Biochemist: Our starting design is a nanobody against holo-[acyl-carrier-protein] synthase from Gammaproteobacteria.

Target: MIIGIGVDIAETARFEKLIAKYGVRFARRILTDDELAEFDRRKQSRVFLATRFAAKEAVAKALGTGIGVQLGFHSIQIDNDKQGKPLLRFLGSANDLLSRLEIKNALLSLSDEKHYVVAMVVLES

Nanobody: QLQLVESGGGLVQAGGSMRLSCAASRNIRYDEMGWHRQAPGKQRELVAKIVLSLIDYADSVKGRFTISRDNTKNTVYLQMNSLKVEDTAVYYCAAALDVDDPPYWGQGTQVTVSS

Computed backbone of the complex, before any changes:
């Protein structure tokens, strides 16, 4: 049963300017250590950073919790499966939250165009 | 145009706490938002800044002040704890959509810390 849906859209040009001004300090506030390593391998891609931000915002919207209470940017990681499909992985206290809410699946879809990225999250019990 | 309205200022005893709010007239999700202050006879100085997830504080307020943002309310907050007499100033909210643009300013709210 679907118990939550979240969508977020992010403008990639804003991320490019913020990376240029603040450097890795900005990215580190959004990305886990594993994601930061991938960000560097992708030559600090603005699209990569924007998609992780949008995905994590979409998770928070689907949960109705917002970022920073029981759910931080570093409590959520986006991985890929063998086919390159994005997967959500929850870390630390986020796992306890999902268990309390009886969430069995968290599904993620990502899309991007010239100026924007979109992330959609569906939570299933 | 962007309008910023500060509230929450007033008189407080040293050691006390106060929360300032800055309500924006439009979505501020991507804006570089900040709090500045100006004491009598002094230049306006940065207190705290937030842009997406990045937060910076002036050294004089680290550990005592916390900036936060609620994008659903288009509002930025400054929680001020362990207030000192030298925190007395007019506090201004600032917003810049592009990090290279000059900011929009609010009208300011007076904070007075008495000993």
């Amino acid at each position: 049963m679907i118990i939550g849906i979240g969508v977020d859209i992010a403008e990639t040009a804003r991320f490019e300017k913020l990376i240029a001004k603040y450097g890795v300090r900005f990215a580190r506030r959004i990305l886990t250590d594993d994601e930061l390593a991938e960000f560097d391998r992708r030559k600090q891609s603005r699209v990569f950073l924007a998609t992780r931000f949008a995905a994590k915002e979409a998770v928070a919207k689907a949960l109705g919790t917002g970022i920073g209470v029981q759910l931080g940017f570093h409590s959520i990681q986006i991985d890929n499966d063998k086919q390159g499909k994005p997967l959500l992985r929850f870390l630390g206290s986020a796992n306890d939250l999902l268990s309390r809410l009886e969430i069995k699946n968290a599904l993620l879809s990502l899309s991007d165009e010239k100026h924007y990225v979109v992330a959609m999250v569906v939570l299933e019990s | 145009q962007l309008q910023l309205v500060e509230s929450g200022g007033g008189l407080v005893q040293a050691g006390g706490s106060m929360r300032l709010s800055c309500a924006a007239s439009r979505n501020i999700r991507y804006d570089e938002m900040g709090w500045h202050r100006q004491a009598p006879g002094k230049q306006r100085e940065l207190v705290a800044k937030i842009v997406l997830s990045l937060i910076d504080y002036a050294d004089s307020v680290k550990g005592r002040f916390t900036i936060s943002r609620d994008n659903t309310k288009n509002t930025v907050y400054l929680q001020m704890n362990s207030l000192k007499v030298e925190d007395t100033a007019v506090y201004y909210c600032a917003a810049a959509l592009d990090v290279d643009d000059p900011p929009y300013w609010g009208q300011g709210t007076q904070v007075t810390v008495s000993s």

Numbering is sequential along each chain, without an antibody scheme. How does the binder sit?

Structural biologist: Every structure and effect here is computed; none comes from a binding experiment. The binder lies mostly against helices. In CDR1, its R29 and Y30 reach the target strand spanning D8 to E11. In CDR2, its V51, L52 and L54 cover a hydrophobic patch including target F15, L18, Y22 and F26. CDR3 meets target K17 and K21.

Biochemist: Binder R29 forms a salt bridge with target D8 and hydrogen-bonds to the I9 backbone; Y30 bonds to the target's E11 backbone and rests against E11 and R14. Is R29K with Y30N a gain, a loss or neutral?

Structural biologist: A large predicted loss, with no reliable pose. Lysine keeps the charge but lacks arginine's branched hydrogen-bonding tip, and asparagine gives up the ring. Either could matter.

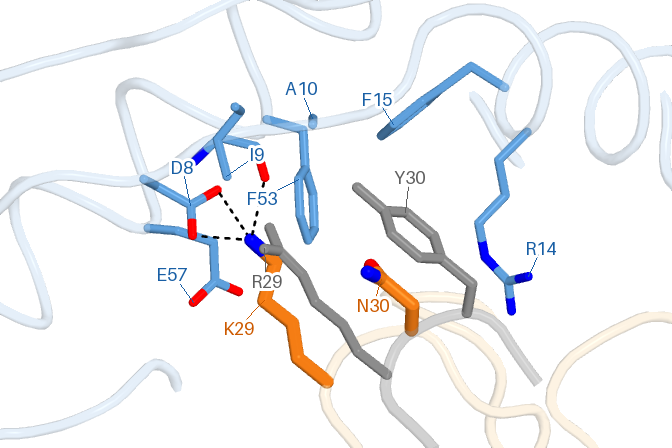
R29K and Y30N near target D8, I9 and R14, with old side chains gray, new ones orange and target residues blue. These views use one predicted model apiece and draw its polar contacts as dashes; the description keeps to bonds found in a majority of the models.

Biochemist: Binder K49 hydrogen-bonds to target Y22, and L52 nestles among target F15, L18, F26 and F53. Would K49G with L52F hurt binding?

Structural biologist: Yes, it's predicted to hurt badly, and the binder's placement becomes uncertain. Phenylalanine may crowd the pocket, or glycine may loosen CDR2.

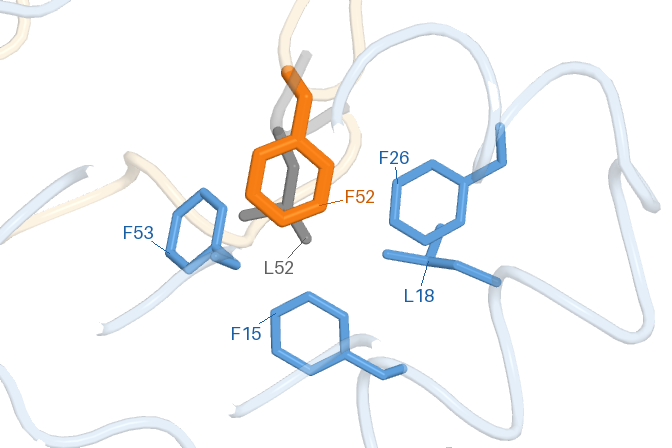
L52F among target F15, L18, F26 and F53.

Biochemist: Binder L54 touches target Y22 and R25, and D56 pairs with that arginine. What happens with L54R and D56T?

Structural biologist: Predicted binding gets much weaker, and no convincing pose emerges. Adding a positive charge while removing a negative one probably suits this basic neighborhood poorly.

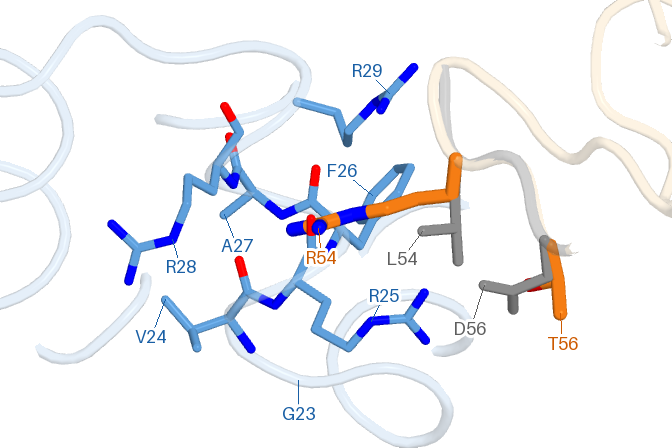
L54R and D56T near target R25, F26 and R29.

Biochemist: Binder Y30 holds the target's E11 backbone, while L97 only grazes target R14. How would you label Y30Q with L97E?

Structural biologist: A predicted loss. Q30 bonds to the target's I9 backbone instead, and both new residues make backbone hydrogen bonds with target R14. These may not compensate for the missing ring.

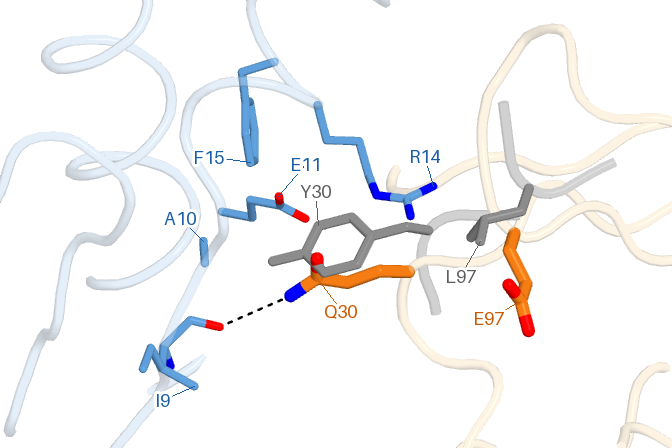
Y30Q and L97E near target I9, E11 and R14.

Biochemist: Would Y30W with L54M hurt? The tyrosine lies against target E11 and R14, the leucine against target Y22 and R25.

Structural biologist: No, the prediction shows no real effect, so the starting design remains the incumbent, our best so far. W30 loses the hydrogen bond but covers target A10, R14 and F15; M54 meets target Y22, F26 and R29. New packing may offset what is lost.

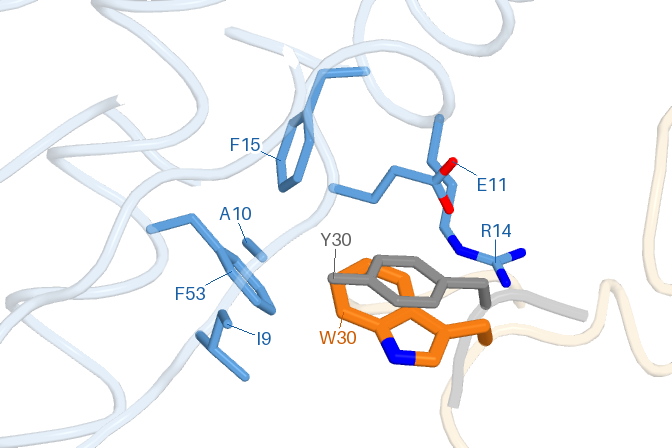
Y30W beside target A10, R14 and F15.

Biochemist: Binder R29 holds target D8 and I9, and V99 touches target K21, with a backbone hydrogen bond. What happens with R29I and V99W?

Structural biologist: Modelled binding falls sharply, leaving no trustworthy pose. Isoleucine cannot form the salt bridge, and tryptophan may be too bulky.

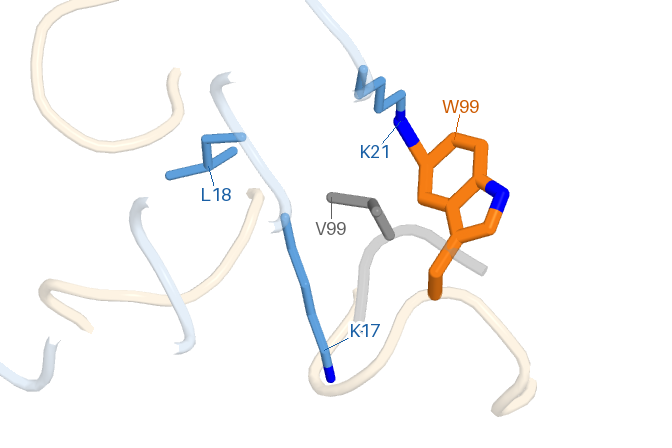
V99W near target K17, L18 and K21.

Biochemist: R29H with L97N changes that same partner of target D8, plus the leucine skimming target R14. Gain, loss or neutral?

Structural biologist: A computed loss, with the pose unresolved. Histidine is shorter than arginine and mostly uncharged, so it probably serves the aspartate poorly.

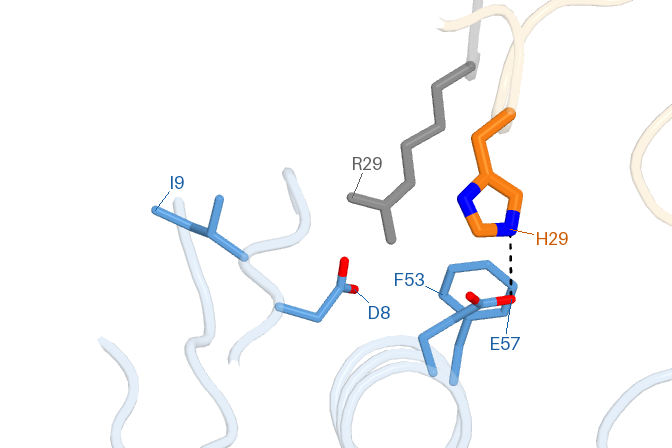
R29H near target D8, I9 and E57.

Biochemist: Binder L54 leans on target Y22 and R25, and L97 hardly reaches target R14. Would L54F with L97P hurt?

Structural biologist: No, it's predicted to help, and this design becomes the incumbent. F54 adds target F26, and P97 makes a backbone hydrogen bond with target R14, which also gains a salt bridge from binder D98. The ring may fill the patch better, or proline may steady CDR3.

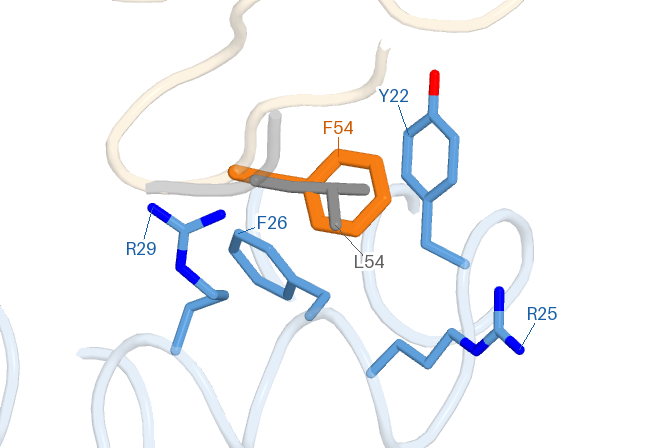
L54F beside target Y22, R25 and F26.

Biochemist: What happens if F54R and P97E replace that ring on target Y22, R25 and F26 and that proline at target R14?

Structural biologist: Binding is expected to get much weaker, and the binder cannot be placed reliably. A charge on the hydrophobic patch is a plausible cause, though losing proline may contribute.

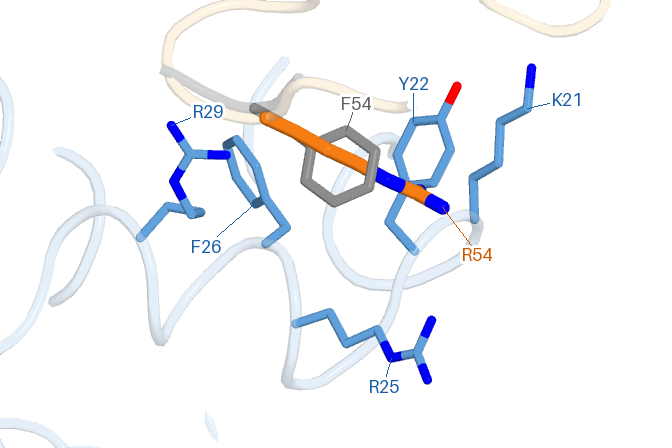
F54R near target Y22, R25 and F26.

Biochemist: Binder E32 pairs with target K21 and hydrogen-bonds to Y22; F54 covers target Y22, R25 and F26. Your label for E32D with F54I?

Structural biologist: A large predicted loss. D32 keeps the salt bridge, but both it and binder K49 lose their bonds to target Y22, while I54 lets go of target R25. Aspartate's shorter reach may disturb this polar network.

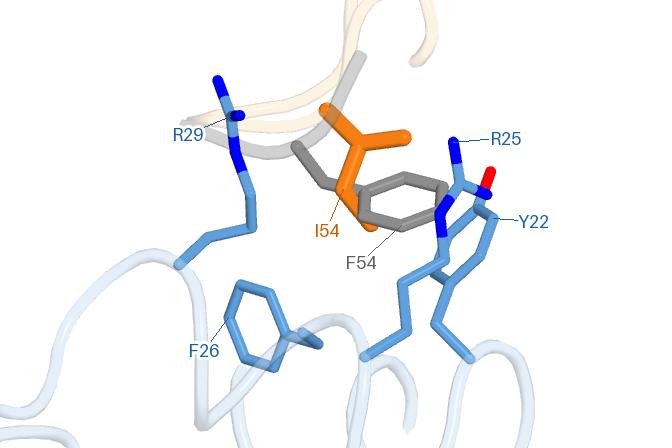
F54I beside target Y22, R25 and F26.

Biochemist: Binder S53 touches target F73 and makes a backbone hydrogen bond with target R29. Would S53T hurt, alongside E32D at target K21 and Y22?

Structural biologist: Yes, severely, in the prediction. Both new residues keep those contacts, so the size of the drop is hard to explain. Binder K49 again loses its bond to target Y22, which casts suspicion on the shared E32D.

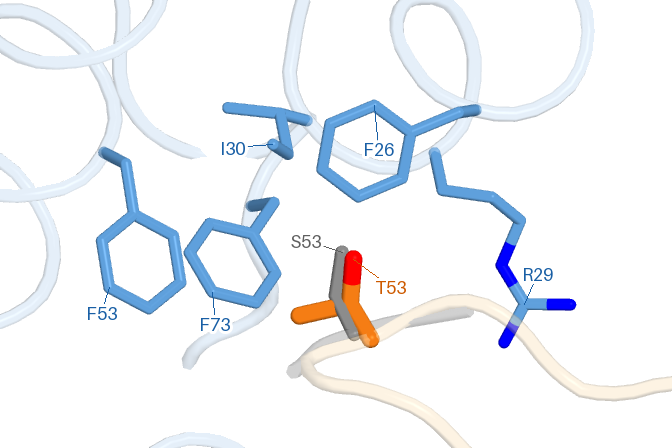
S53T near target R29 and F73.

Biochemist: Binder V51 touches target L18, and F54 still covers target Y22, R25 and F26. What happens with V51L and F54L?

Structural biologist: Predicted binding improves, giving a new incumbent that keeps P97. L51 spans target L18, Y22 and F26, while the restored L54 meets target F26, R29 and F73. Binder S53 gains a hydrogen bond to target E57. Fuller packing may outweigh losing the links from binder E32 to target K21 and binder K49 to target Y22.

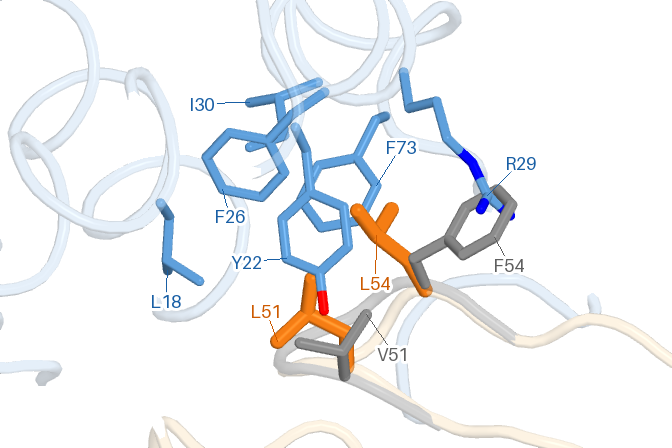
V51L and F54L among target L18, Y22, F26 and F73.

Biochemist: Binder Y30 now touches target F15 as well as E11 and R14, and I55 has a backbone hydrogen bond with target R29. Is Y30H with I55T a gain, a loss or neutral?

Structural biologist: A large modelled loss. H30 leaves target E11, contacting R14 and F53, and T55 merely brushes target R25. The smaller ring probably cannot span tyrosine's site.

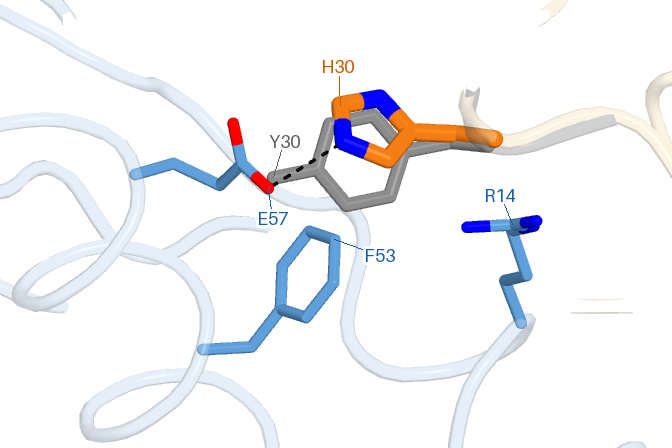
Y30H near target R14, F53 and E57.

Biochemist: Binder Y30 bonds to target E11, and L54 sits against target F26, R29 and F73. Would Y30F with L54D hurt?

Structural biologist: Yes, it's predicted to hurt greatly, and no dependable pose remains. Phenylalanine lacks the hydroxyl, and burying aspartate among aromatic rings is probably costly, even near an arginine.

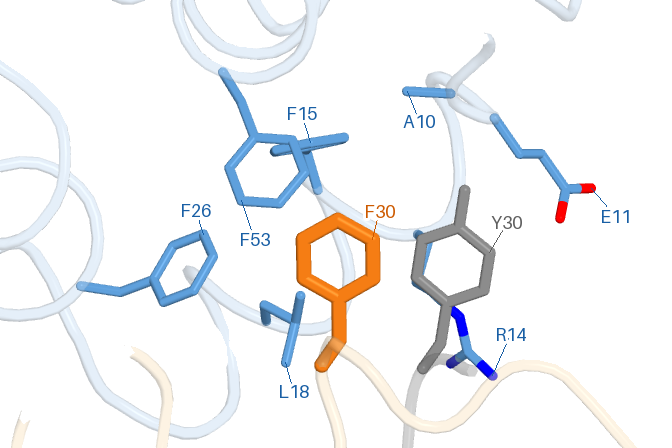
Y30F near target E11, R14 and F15.

Biochemist: What happens with Y30H and I55M, replacing the tyrosine on target E11, R14 and F15 and the isoleucine bonded to target R29?

Structural biologist: Computed binding gets much weaker. M55 keeps the backbone bond, but H30 contacts only target R14, and binder R29 loses its bond to target I9. Histidine is the likelier culprit, since both designs carrying it here fare poorly.

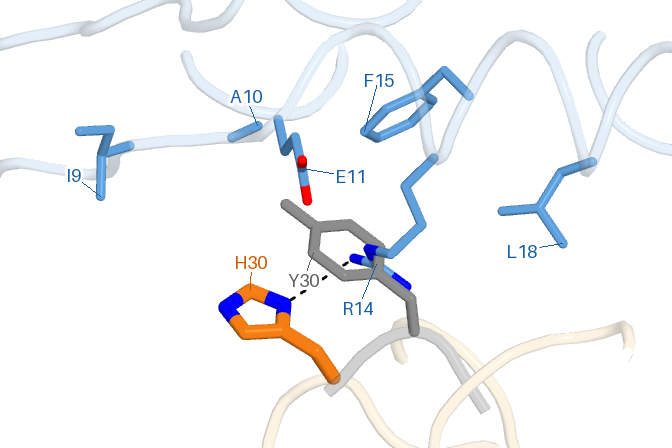
Y30H near target I9, E11 and R14.

Biochemist: Binder A96 has a backbone hydrogen bond with target K21, while D98 now only skims target R14, K17 and K21. How do you label A96D with D98E?

Structural biologist: A predicted gain, and both mutations join the incumbent. D96 forms a salt bridge with target K21; E98 forms one with target R14 and lies along K17 and L18. An added acid and a longer one seem to complement this basic helix, though their contributions can't be separated.

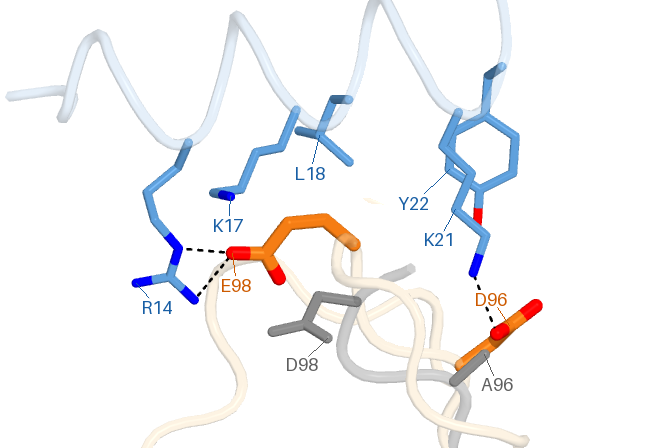
A96D and D98E beside target R14, K17, L18 and K21.

Biochemist: Would Y30V with E98D hurt? The tyrosine covers target E11, R14 and F15, and the glutamate has that bridge to target R14.

Structural biologist: Yes, heavily, by the prediction. The pose shifts: V30 meets target R14, F15 and F53, D98 pairs with target K21, and binder L52 loses target F15 and F53. The shorter side chains may fail to hold the binder in register.

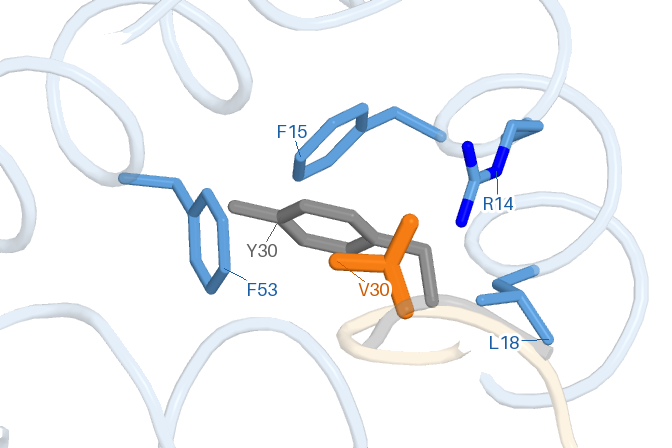
Y30V near target R14, F15 and F53.

Biochemist: Binder Y30 bonds to target E11, and P97 now makes its backbone hydrogen bond with target K21. What happens with Y30F and P97Y?

Structural biologist: Expected binding weakens greatly, and the binder moves. F30 ends up by target R14, K17 and K21, Y97 finds no lasting partner, and binder R29 abandons target D8 and I9. Losing either the hydroxyl or proline's rigidity could be responsible.

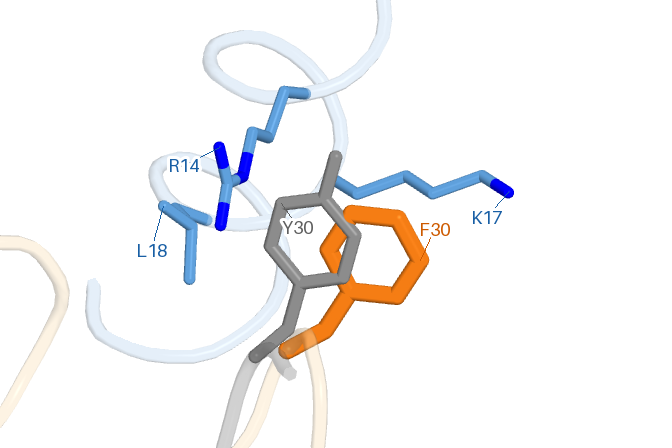
Y30F beside target R14, K17 and L18.

Biochemist: Binder Y30 rests on target E11, R14 and F15, and V99 on target K17. Is Y30K with V99E a gain, a loss or neutral?

Structural biologist: A large predicted loss, without a credible pose. Lysine removes the ring and may be repelled by target R14; the glutamate's role is unclear.

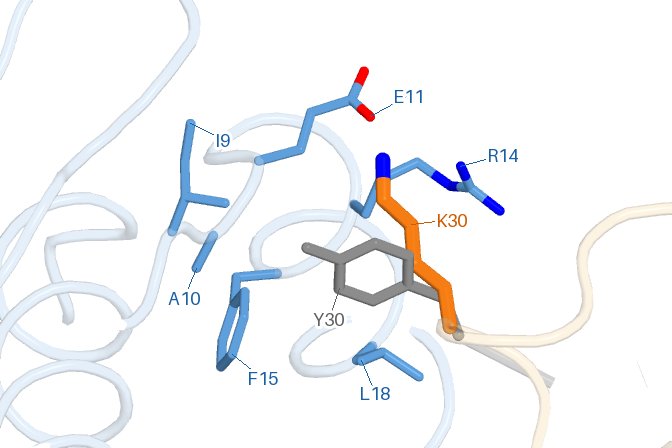
Y30K near target E11, R14 and F15.

Biochemist: Which design comes out best overall?

Structural biologist: The one carrying V51L, A96D, L97P and D98E. It is predicted to bind far better than the start, with a confidently modelled interface.

Its sequence: QLQLVESGGGLVQAGGSMRLSCAASRNIRYDEMGWHRQAPGKQRELVAKILLSLIDYADSVKGRFTISRDNTKNTVYLQMNSLKVEDTAVYYCAADPEVDDPPYWGQGTQVTVSS

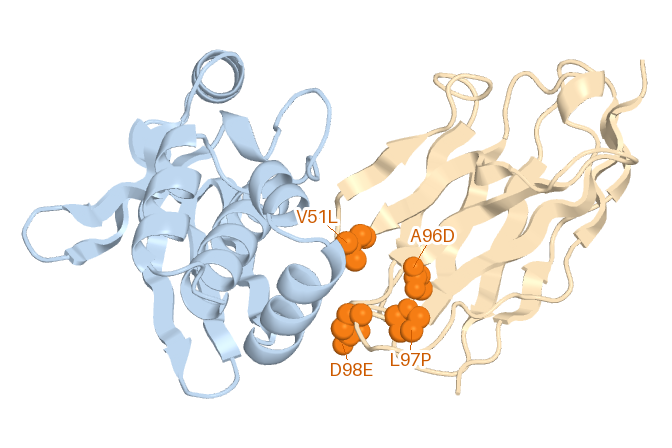
The final complex, with the target pale blue, the binder pale orange and side chains that differ from the start as orange spheres.

Biochemist: So what does this target want from a binder?

Structural biologist: The predictions favor a hydrophobic center with polar anchors around it. Binder leucines 51, 52 and 54 surround target F26, flanked by S53 bonding to target E57 and D56 pairing with target R29. In CDR1, they favor arginine at 29 for target D8, glutamate at 32 for target Y22, and tyrosine at 30 for packing and the bond to target E11; only tryptophan replaces that tyrosine in a design that holds level. In CDR3, they favor acids at 96 and 98 that reach target K21 and R14, with proline between them.

The mutations come in pairs, so individual blame is an inference. Still, the predictions argue against charge at binder position 54, smaller residues at 30, a shorter acid at 32, and giving up the arginine at 29.